The target is a type II toxin-antitoxin system RelE/ParE family toxin from Gemmataceae.

Target sequence: MTHRFLPQARAEFDRAVDWYDAQQPPMGDDFINEVYATVQRMVGGPQAFPRANRPPAGREVCVAKVHRFEYLVYYEVTATELLILCVTHGKRGRHPWRQRLP

Starting nanobody, numbered sequentially along the chain: QVQLVESGGGLVQPGRSLRLSCAASGYSISLRSMAWYRQAPGKQRELVASIGSFGDLEYADSVKGRFTISRDNGKNTVYLQMNSLKPEDTAVYYCNVVYSSYWGQGTQVTVSS

Computed backbone of the complex, before any changes:
Amino acid sequence: MTHRFLPQARAEFDRAVDWYDAQQPPMGDDFINEVYATVQRMVGGPQAFPRANRPPAGREVCVAKVHRFEYLVYYEVTATELLILCVTHGKRGRHPWRQRLP
Amino acid sequence: QVQLVESGGGLVQPGRSLRLSCAASGYSISLRSMAWYRQAPGKQRELVASIGSFGDLEYADSVKGRFTISRDNGKNTVYLQMNSLKPEDTAVYYCNVVYSSYWGQGTQVTVSS
């Protein structure tokens, strides 16, 4: 199964990488590696992760926690790919995956 | 000390090709999202192409099918292959580690009749 980041999710990921590098290099590398490991677990077992709360009717969105970091990865499995909708810090008040569903 | 150094710009006729290089030193780009931006006189800097940490590619609509971004991690270098150049592609081209303060000095590309 292949995976793809939505453009907005990639932007969120890239901003987080830059933020962690600014805190203490090379924390950006550590964050990338943990997100990569998280994505590999998602691809290997897409049904193993909790569902996001209150999805739109007929949709299933899952959420994976990035180890060590307080980040969440929201995704949906389509017929052809695992689609990453949102990469956001767990302490943010809004996680904008709903408006990103195809 | 982090440095990004662009090269490969020049003056070419429309329809020709150029290959830009961005060599990084003091910083490994192998895990980073890297981008090429361009800025024409009197215009805002705009994204041309990017390559993400997982190899995902993005292109401005105006360059799709003509430009290709790539990287060589062994040389710590990002490339922009520019084919079928048009006068509208005339700009200074900059390499950037996405969202960072790390920018190259720019290389001039001029496409003129």

Every structure and binding outcome described here is a computational prediction, not a measurement.

The first step is Phe54→Leu in the binder's CDR2, and as a result, predicted affinity falls sharply. Phe54 rests against the target's Phe5, Phe13, Val35 and Tyr36, whereas the leucine variant cannot be placed reliably. Leucine is also hydrophobic, so this aromatic-rich patch probably needs the size and flat shape of the ring.

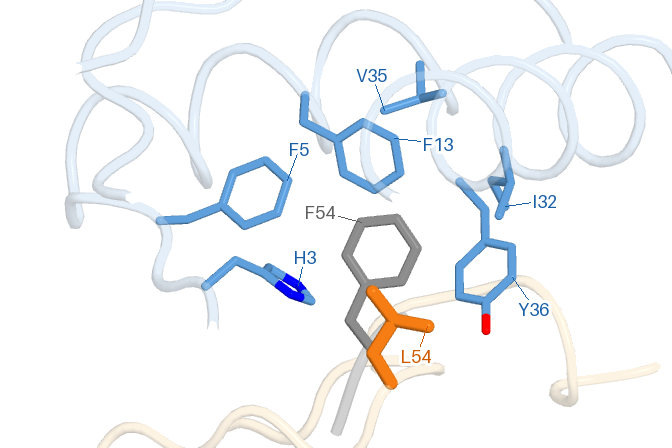
Phe54→Leu laid onto the earlier pose, with the old side chain gray, the new one orange, and target residues including Phe5, Phe13 and Tyr36 blue. Here and below, any dashes link polar atoms that lie close in one sampled model; only those that persist from model to model count as bonds in the text.

For Arg32→His in CDR1, the prediction is a large setback from the best design so far, still the starting one. Arg32 lies along the target's Val17 and Ile32 and forms salt bridges with its Asp21 and Asp29. Histidine, shorter and mostly neutral, is unlikely to do both jobs, and no dependable complex emerges.

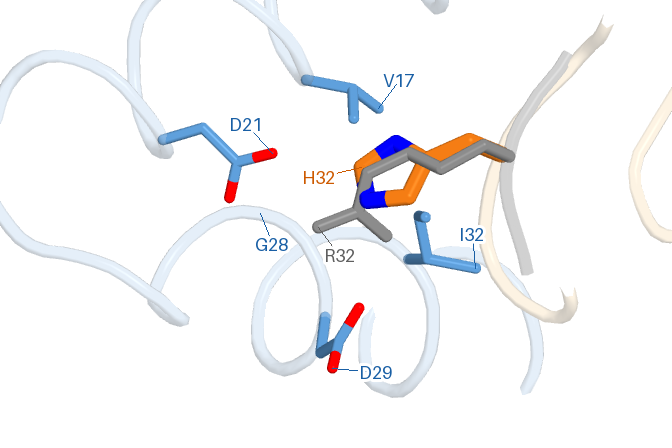
Arg32→His laid onto the earlier pose, near target Val17, Asp21, Asp29 and Ile32.

Leu31→Glu/Phe54→Tyr on the binder: predicted binding far down, with no trustworthy pose. Leu31, in CDR1, touches the target's Ile32, and glutamate would bring a negative charge near target Asp29. Tyrosine adds a hydroxyl in the hydrophobic patch. Either could be costly, and this step cannot separate them.

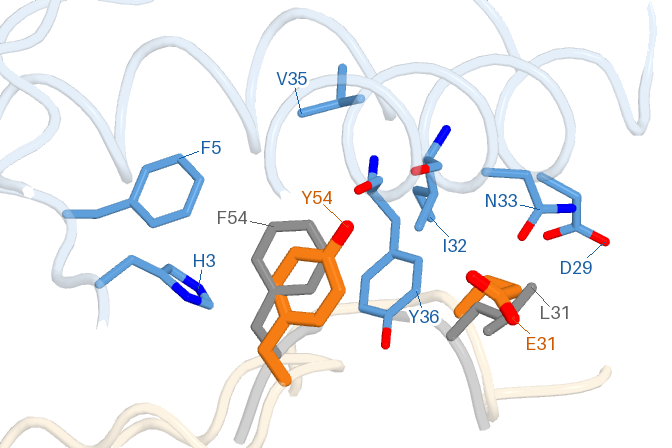
Leu31→Glu/Phe54→Tyr laid onto the earlier pose, near target Phe5, Asp29, Ile32 and Tyr36.

Glu58→Gln in CDR2 is expected to leave the binder about as potent as before. Both side chains only graze the target's Pro7 and Arg10, so the charge seems to matter little in this design. The mutation is not kept.

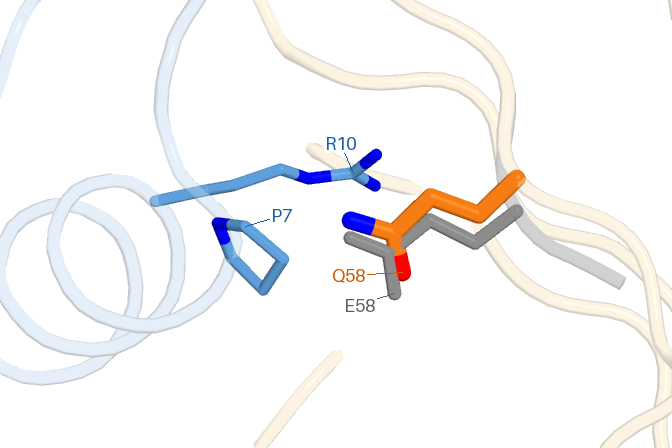
Glu58→Gln beside target Pro7 and Arg10.

Ser53→His, also in CDR2, is predicted to weaken binding. Serine touches the target's Phe13. Histidine keeps that contact, reaches target Asp14 and Val17, and hydrogen-bonds to Asp14. The added contacts do not explain the loss, though the ring may be an awkward fit.

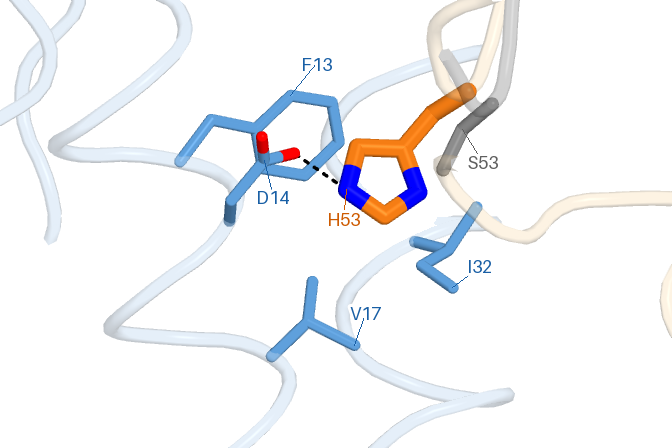
Ser53→His beside target Phe13, Asp14 and Val17.

With Phe54→Tyr alone, modelled affinity drops steeply, and the binder finds no reliable position. The hydroxyl is the only addition, so it presumably crowds the patch around the target's Phe5, Phe13, Val35 and Tyr36, or is buried without a partner. This mutation could account for the earlier paired result by itself, leaving the effect of Leu31→Glu unknown.

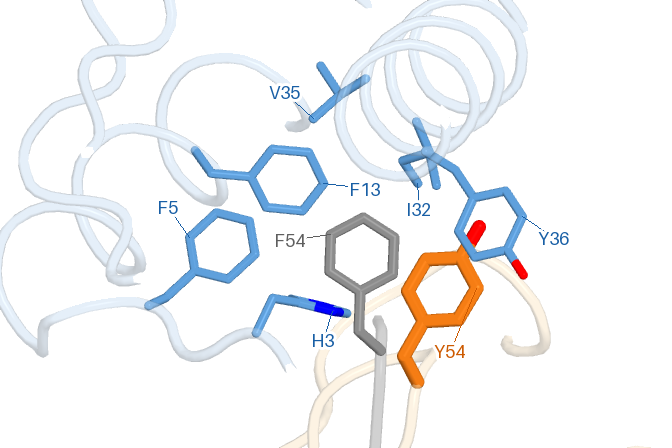
Phe54→Tyr laid onto the earlier pose, near target Phe5, Phe13, Val35 and Tyr36.

In terms of predicted binding, Asp56→Gly/Ser100→Tyr is a major decline, and the pose becomes uncertain. Asp56, in CDR2, lies against the target's Arg10, with a salt bridge and a backbone hydrogen bond to it. Ser100, in CDR3, only brushes target Asp18. Glycine removes the acid and may loosen the loop, while tyrosine adds bulk, but their effects cannot be told apart.

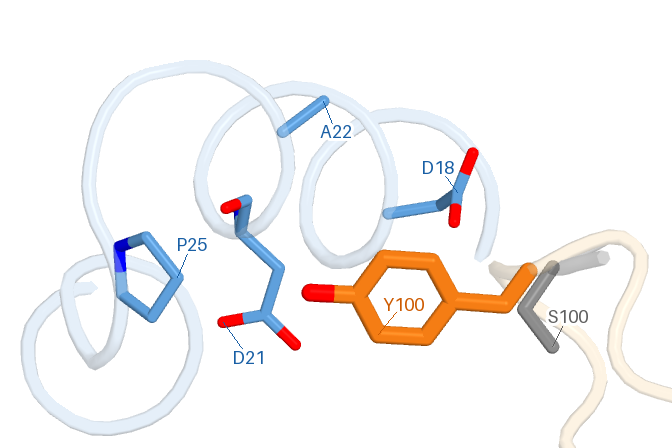
Ser100→Tyr laid onto the earlier pose, near target Asp18, Asp21, Ala22 and Pro25.

Asp56→Glu/Ser100→Asn at the same positions: computed binding up. Glu56 still rests against the target's Arg10 but loses the salt bridge and backbone hydrogen bond, and Asn100 is as marginal to target Asp18 as serine was. The contacts do not account for the gain, and neither mutation can be credited alone. Both are carried into the best design so far.

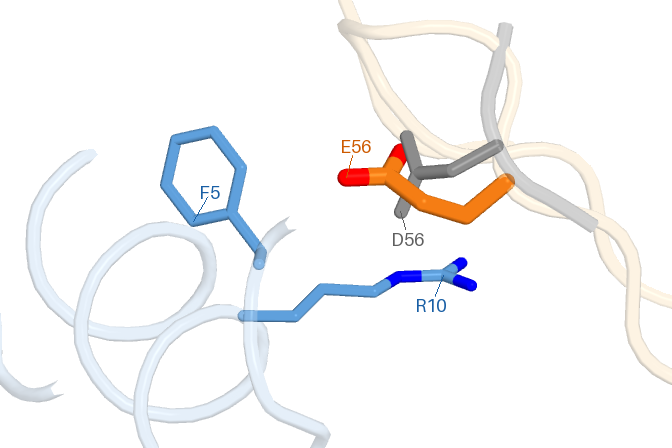
Asp56→Glu beside target Phe5 and Arg10.

Gly52→Ala/Asn100→Thr is expected to make the binder much less potent, and yields no credible complex. Gly52 in CDR2 and Asn100 in CDR3 make only glancing contact with the target's Arg10 and Asp18, respectively. An added methyl at 52 or a branched side chain at 100 might disturb a loop, but the cause is unresolved.

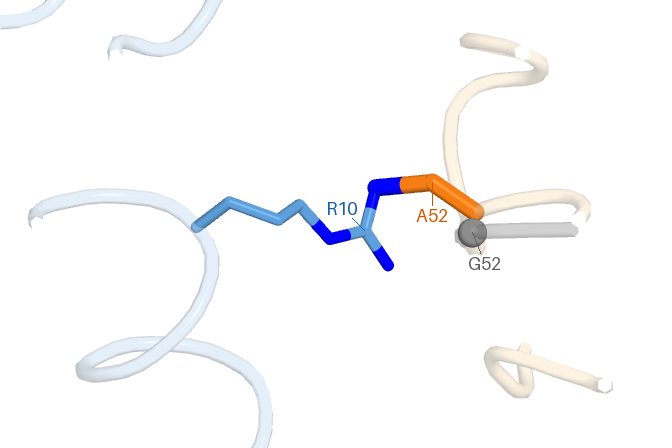
Gly52→Ala beside target Arg10.

Ser33→Arg in CDR1 is predicted to weaken binding greatly. Serine hydrogen-bonds to the target's Asp14, while the arginine variant has no dependable pose. Although a positive charge might seem a good match for aspartate, arginine is probably too long for this space, and target Arg10 is also nearby.

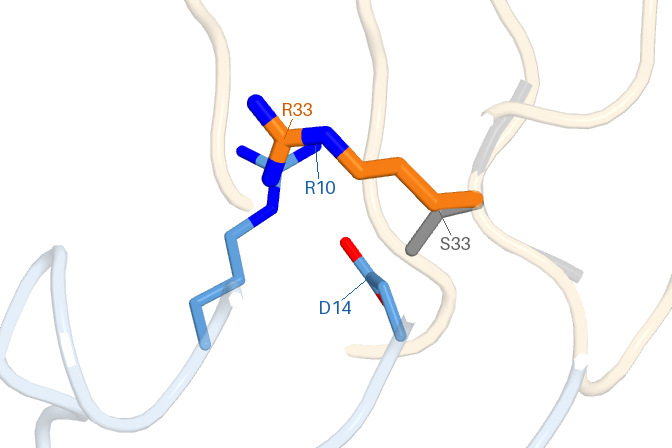
Ser33→Arg laid onto the earlier pose, near target Arg10 and Asp14.

As a result of Ser50→Tyr in CDR2, predicted affinity increases. Serine hydrogen-bonds to the target's Arg10. Tyrosine instead lies against both Arg10 and Asp14 and hydrogen-bonds to Asp14, while the binder's Asn100 gains a hydrogen bond to target Asp18. The ring plausibly fills spare room along this helix and delivers its hydroxyl to an acidic partner. Tyr50 is kept.

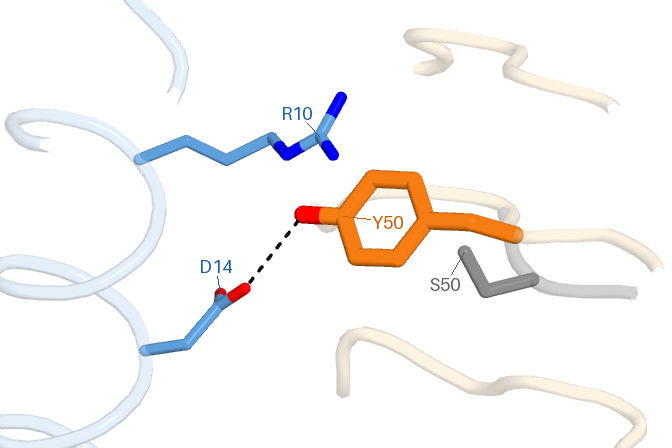
Ser50→Tyr beside target Arg10 and Asp14.

Ser53→Gly/Val98→Leu is, in the model, a large loss relative to the best design so far. Gly53 gives up serine's contact with the target's Phe13, and Leu98, in CDR3, only skims the target Asp14 that valine sat against. The binder's Leu31, Arg32 and Tyr50 also lose packing with target Asp29, Gly28 and Asp14, respectively. The fit seems to loosen broadly, through either mutation or both.

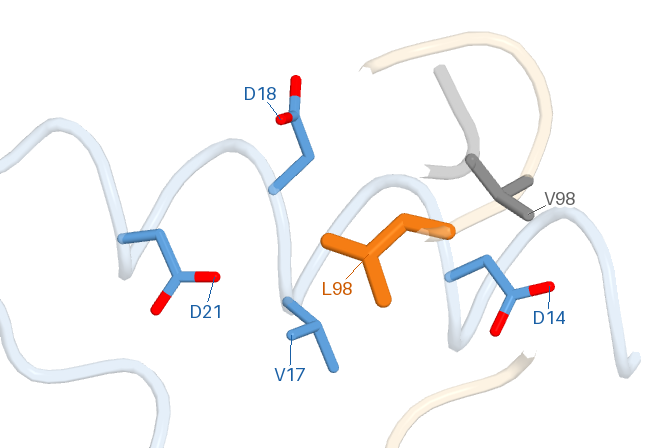
Val98→Leu beside target Asp14, Val17 and Asp18.

Leu31→Lys in CDR1: predicted binding up. Leucine touches the target's Asp29 and Ile32. Lysine keeps the Ile32 contact and adds a hydrogen bond to target Asn33, although the Asp29 contact goes, as does that between binder Arg32 and target Gly28. A hydrocarbon stem with a polar tip appears to suit this mixed surface, and Lys31 joins the best design so far.

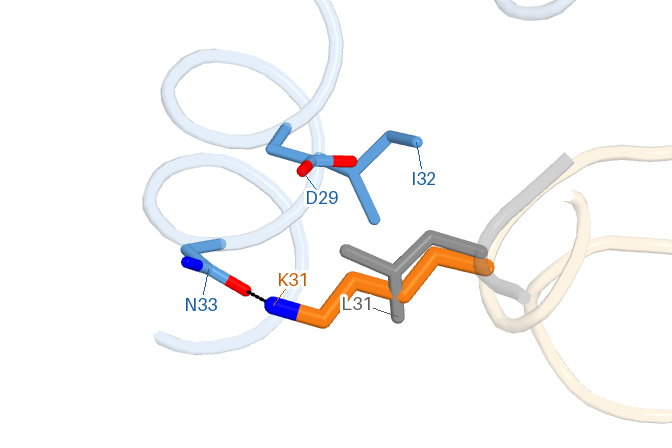
Leu31→Lys beside target Asp29, Ile32 and Asn33.

Ser53→Asp is expected to leave the binder far less potent, with no reliable placement. Where serine touches the target's Phe13, aspartate would put a negative charge beside a hydrophobic ring and near target Asp14. Together with the histidine result, this suggests a preference for a small, neutral side chain.

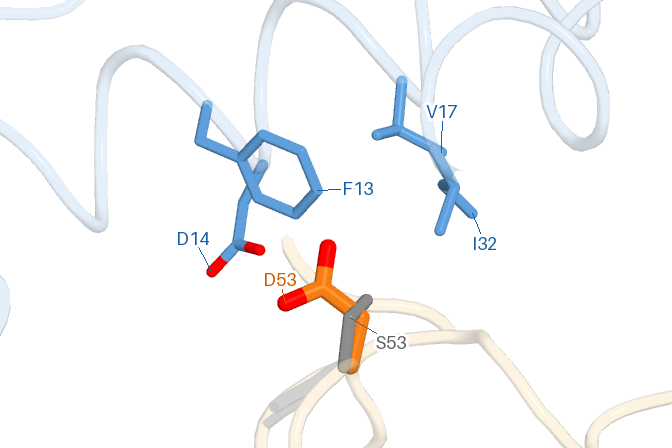
Ser53→Asp laid onto the earlier pose, near target Phe13, Asp14 and Val17.

Arg32→Ile is predicted to weaken binding severely, again without a convincing pose. Isoleucine could in principle meet the target's Val17 and Ile32, but it cannot form salt bridges with target Asp21 and Asp29. As with histidine, the loss of arginine's reach and charge is the likely cause.

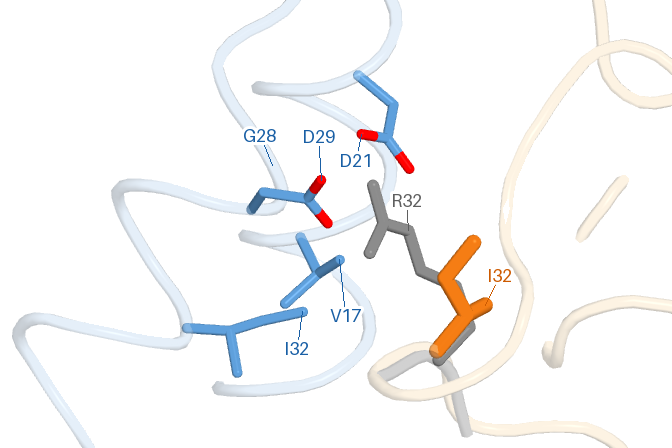
Arg32→Ile laid onto the earlier pose, near target Val17, Asp21, Asp29 and Ile32.

With Tyr99→Pro in CDR3, computed affinity decreases. Tyrosine covers the target's Ala11, Asp14, Arg15 and Asp18, and proline retains all but Ala11. Binder Glu56 gains contact with target Phe5, but Asn100 loses its hydrogen bond to target Asp18, and Tyr27 in CDR1 no longer packs against target Asp21. Proline probably covers less of the helix and constrains the loop.

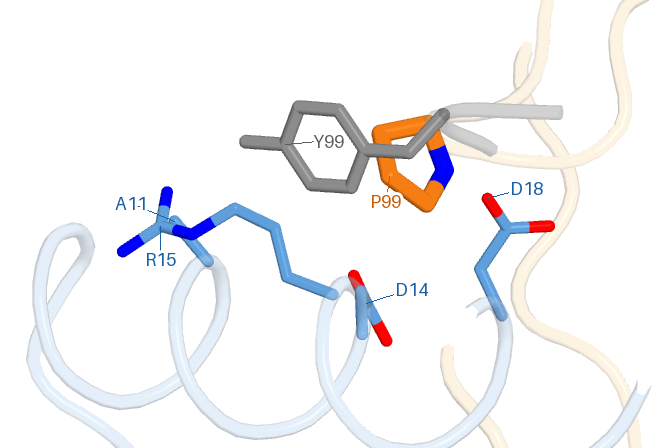
Tyr99→Pro beside target Ala11, Asp14, Arg15 and Asp18.

For Ser33→Arg/Phe54→Ile, predicted binding falls far behind the best design so far, and no trustworthy complex results. The pair removes the serine that hydrogen-bonds to the target's Asp14 and the ring in the hydrophobic patch, which by now also reaches target Val39. Arg33 alone was already highly unfavorable, so isoleucine's share is unknown.

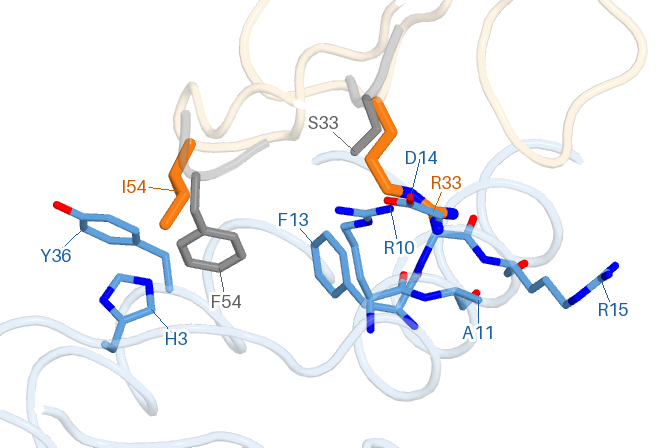
Ser33→Arg/Phe54→Ile laid onto the earlier pose, near target Arg10, Phe13, Asp14 and Tyr36.

Phe54→Tyr, now in the updated binder: predicted binding far down, with the pose once more undetermined. Phenylalanine nestles among the target's Phe5, Phe13, Val35, Tyr36 and Val39, and the mutations kept elsewhere seem not to have made this patch any more tolerant of a hydroxyl.

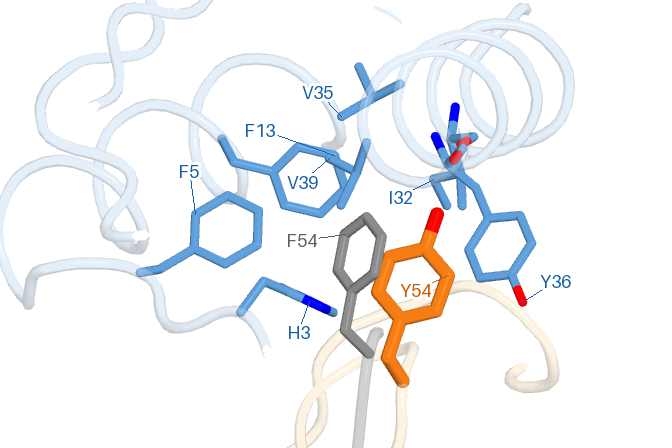
Phe54→Tyr laid onto the earlier pose, near target Phe5, Phe13, Val35, Tyr36 and Val39.

The best design overall carries Leu31→Lys/Ser50→Tyr/Asp56→Glu/Ser100→Asn. It is predicted to bind much better than the starting nanobody, and its interface is modelled with confidence.

Final sequence: QVQLVESGGGLVQPGRSLRLSCAASGYSISKRSMAWYRQAPGKQRELVAYIGSFGELEYADSVKGRFTISRDNGKNTVYLQMNSLKPEDTAVYYCNVVYNSYWGQGTQVTVSS

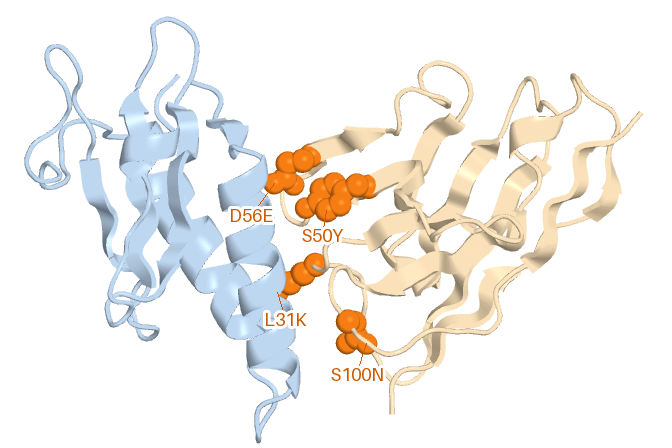
The final complex, with the target pale blue, the binder pale orange and the side chains that differ from the start as orange spheres.

The predictions favor a binder that fills the target's hydrophobic patch and pairs with the acidic residues on its helices. The clearest preferences are binder Phe54, in the patch formed by target Phe5, Phe13, Val35, Tyr36 and Val39, and binder Arg32, whose long, positive side chain spans target Asp21 and Asp29. Small, neutral serines suit position 33, facing target Asp14, and position 53, facing target Phe13.

Around these, the predictions favor tyrosines at 50 and 99 to cover the target helix from Arg10 to Asp18, and lysine at 31 to meet target Ile32 and Asn33. Binder Tyr27, Val98 and Asn100 add contacts with target Asp21, Asp14 and Asp18, respectively. Glu56 and Asn100 are supported only as a pair, and in the final model it is Glu58 that forms the salt bridge with target Arg10.

The predictions argue against leucine or tyrosine at 54, histidine or isoleucine at 32, arginine at 33, histidine or aspartate at 53, and proline at 99. At this surface, a side chain's fit appears to matter more than simply adding contacts or opposite charge.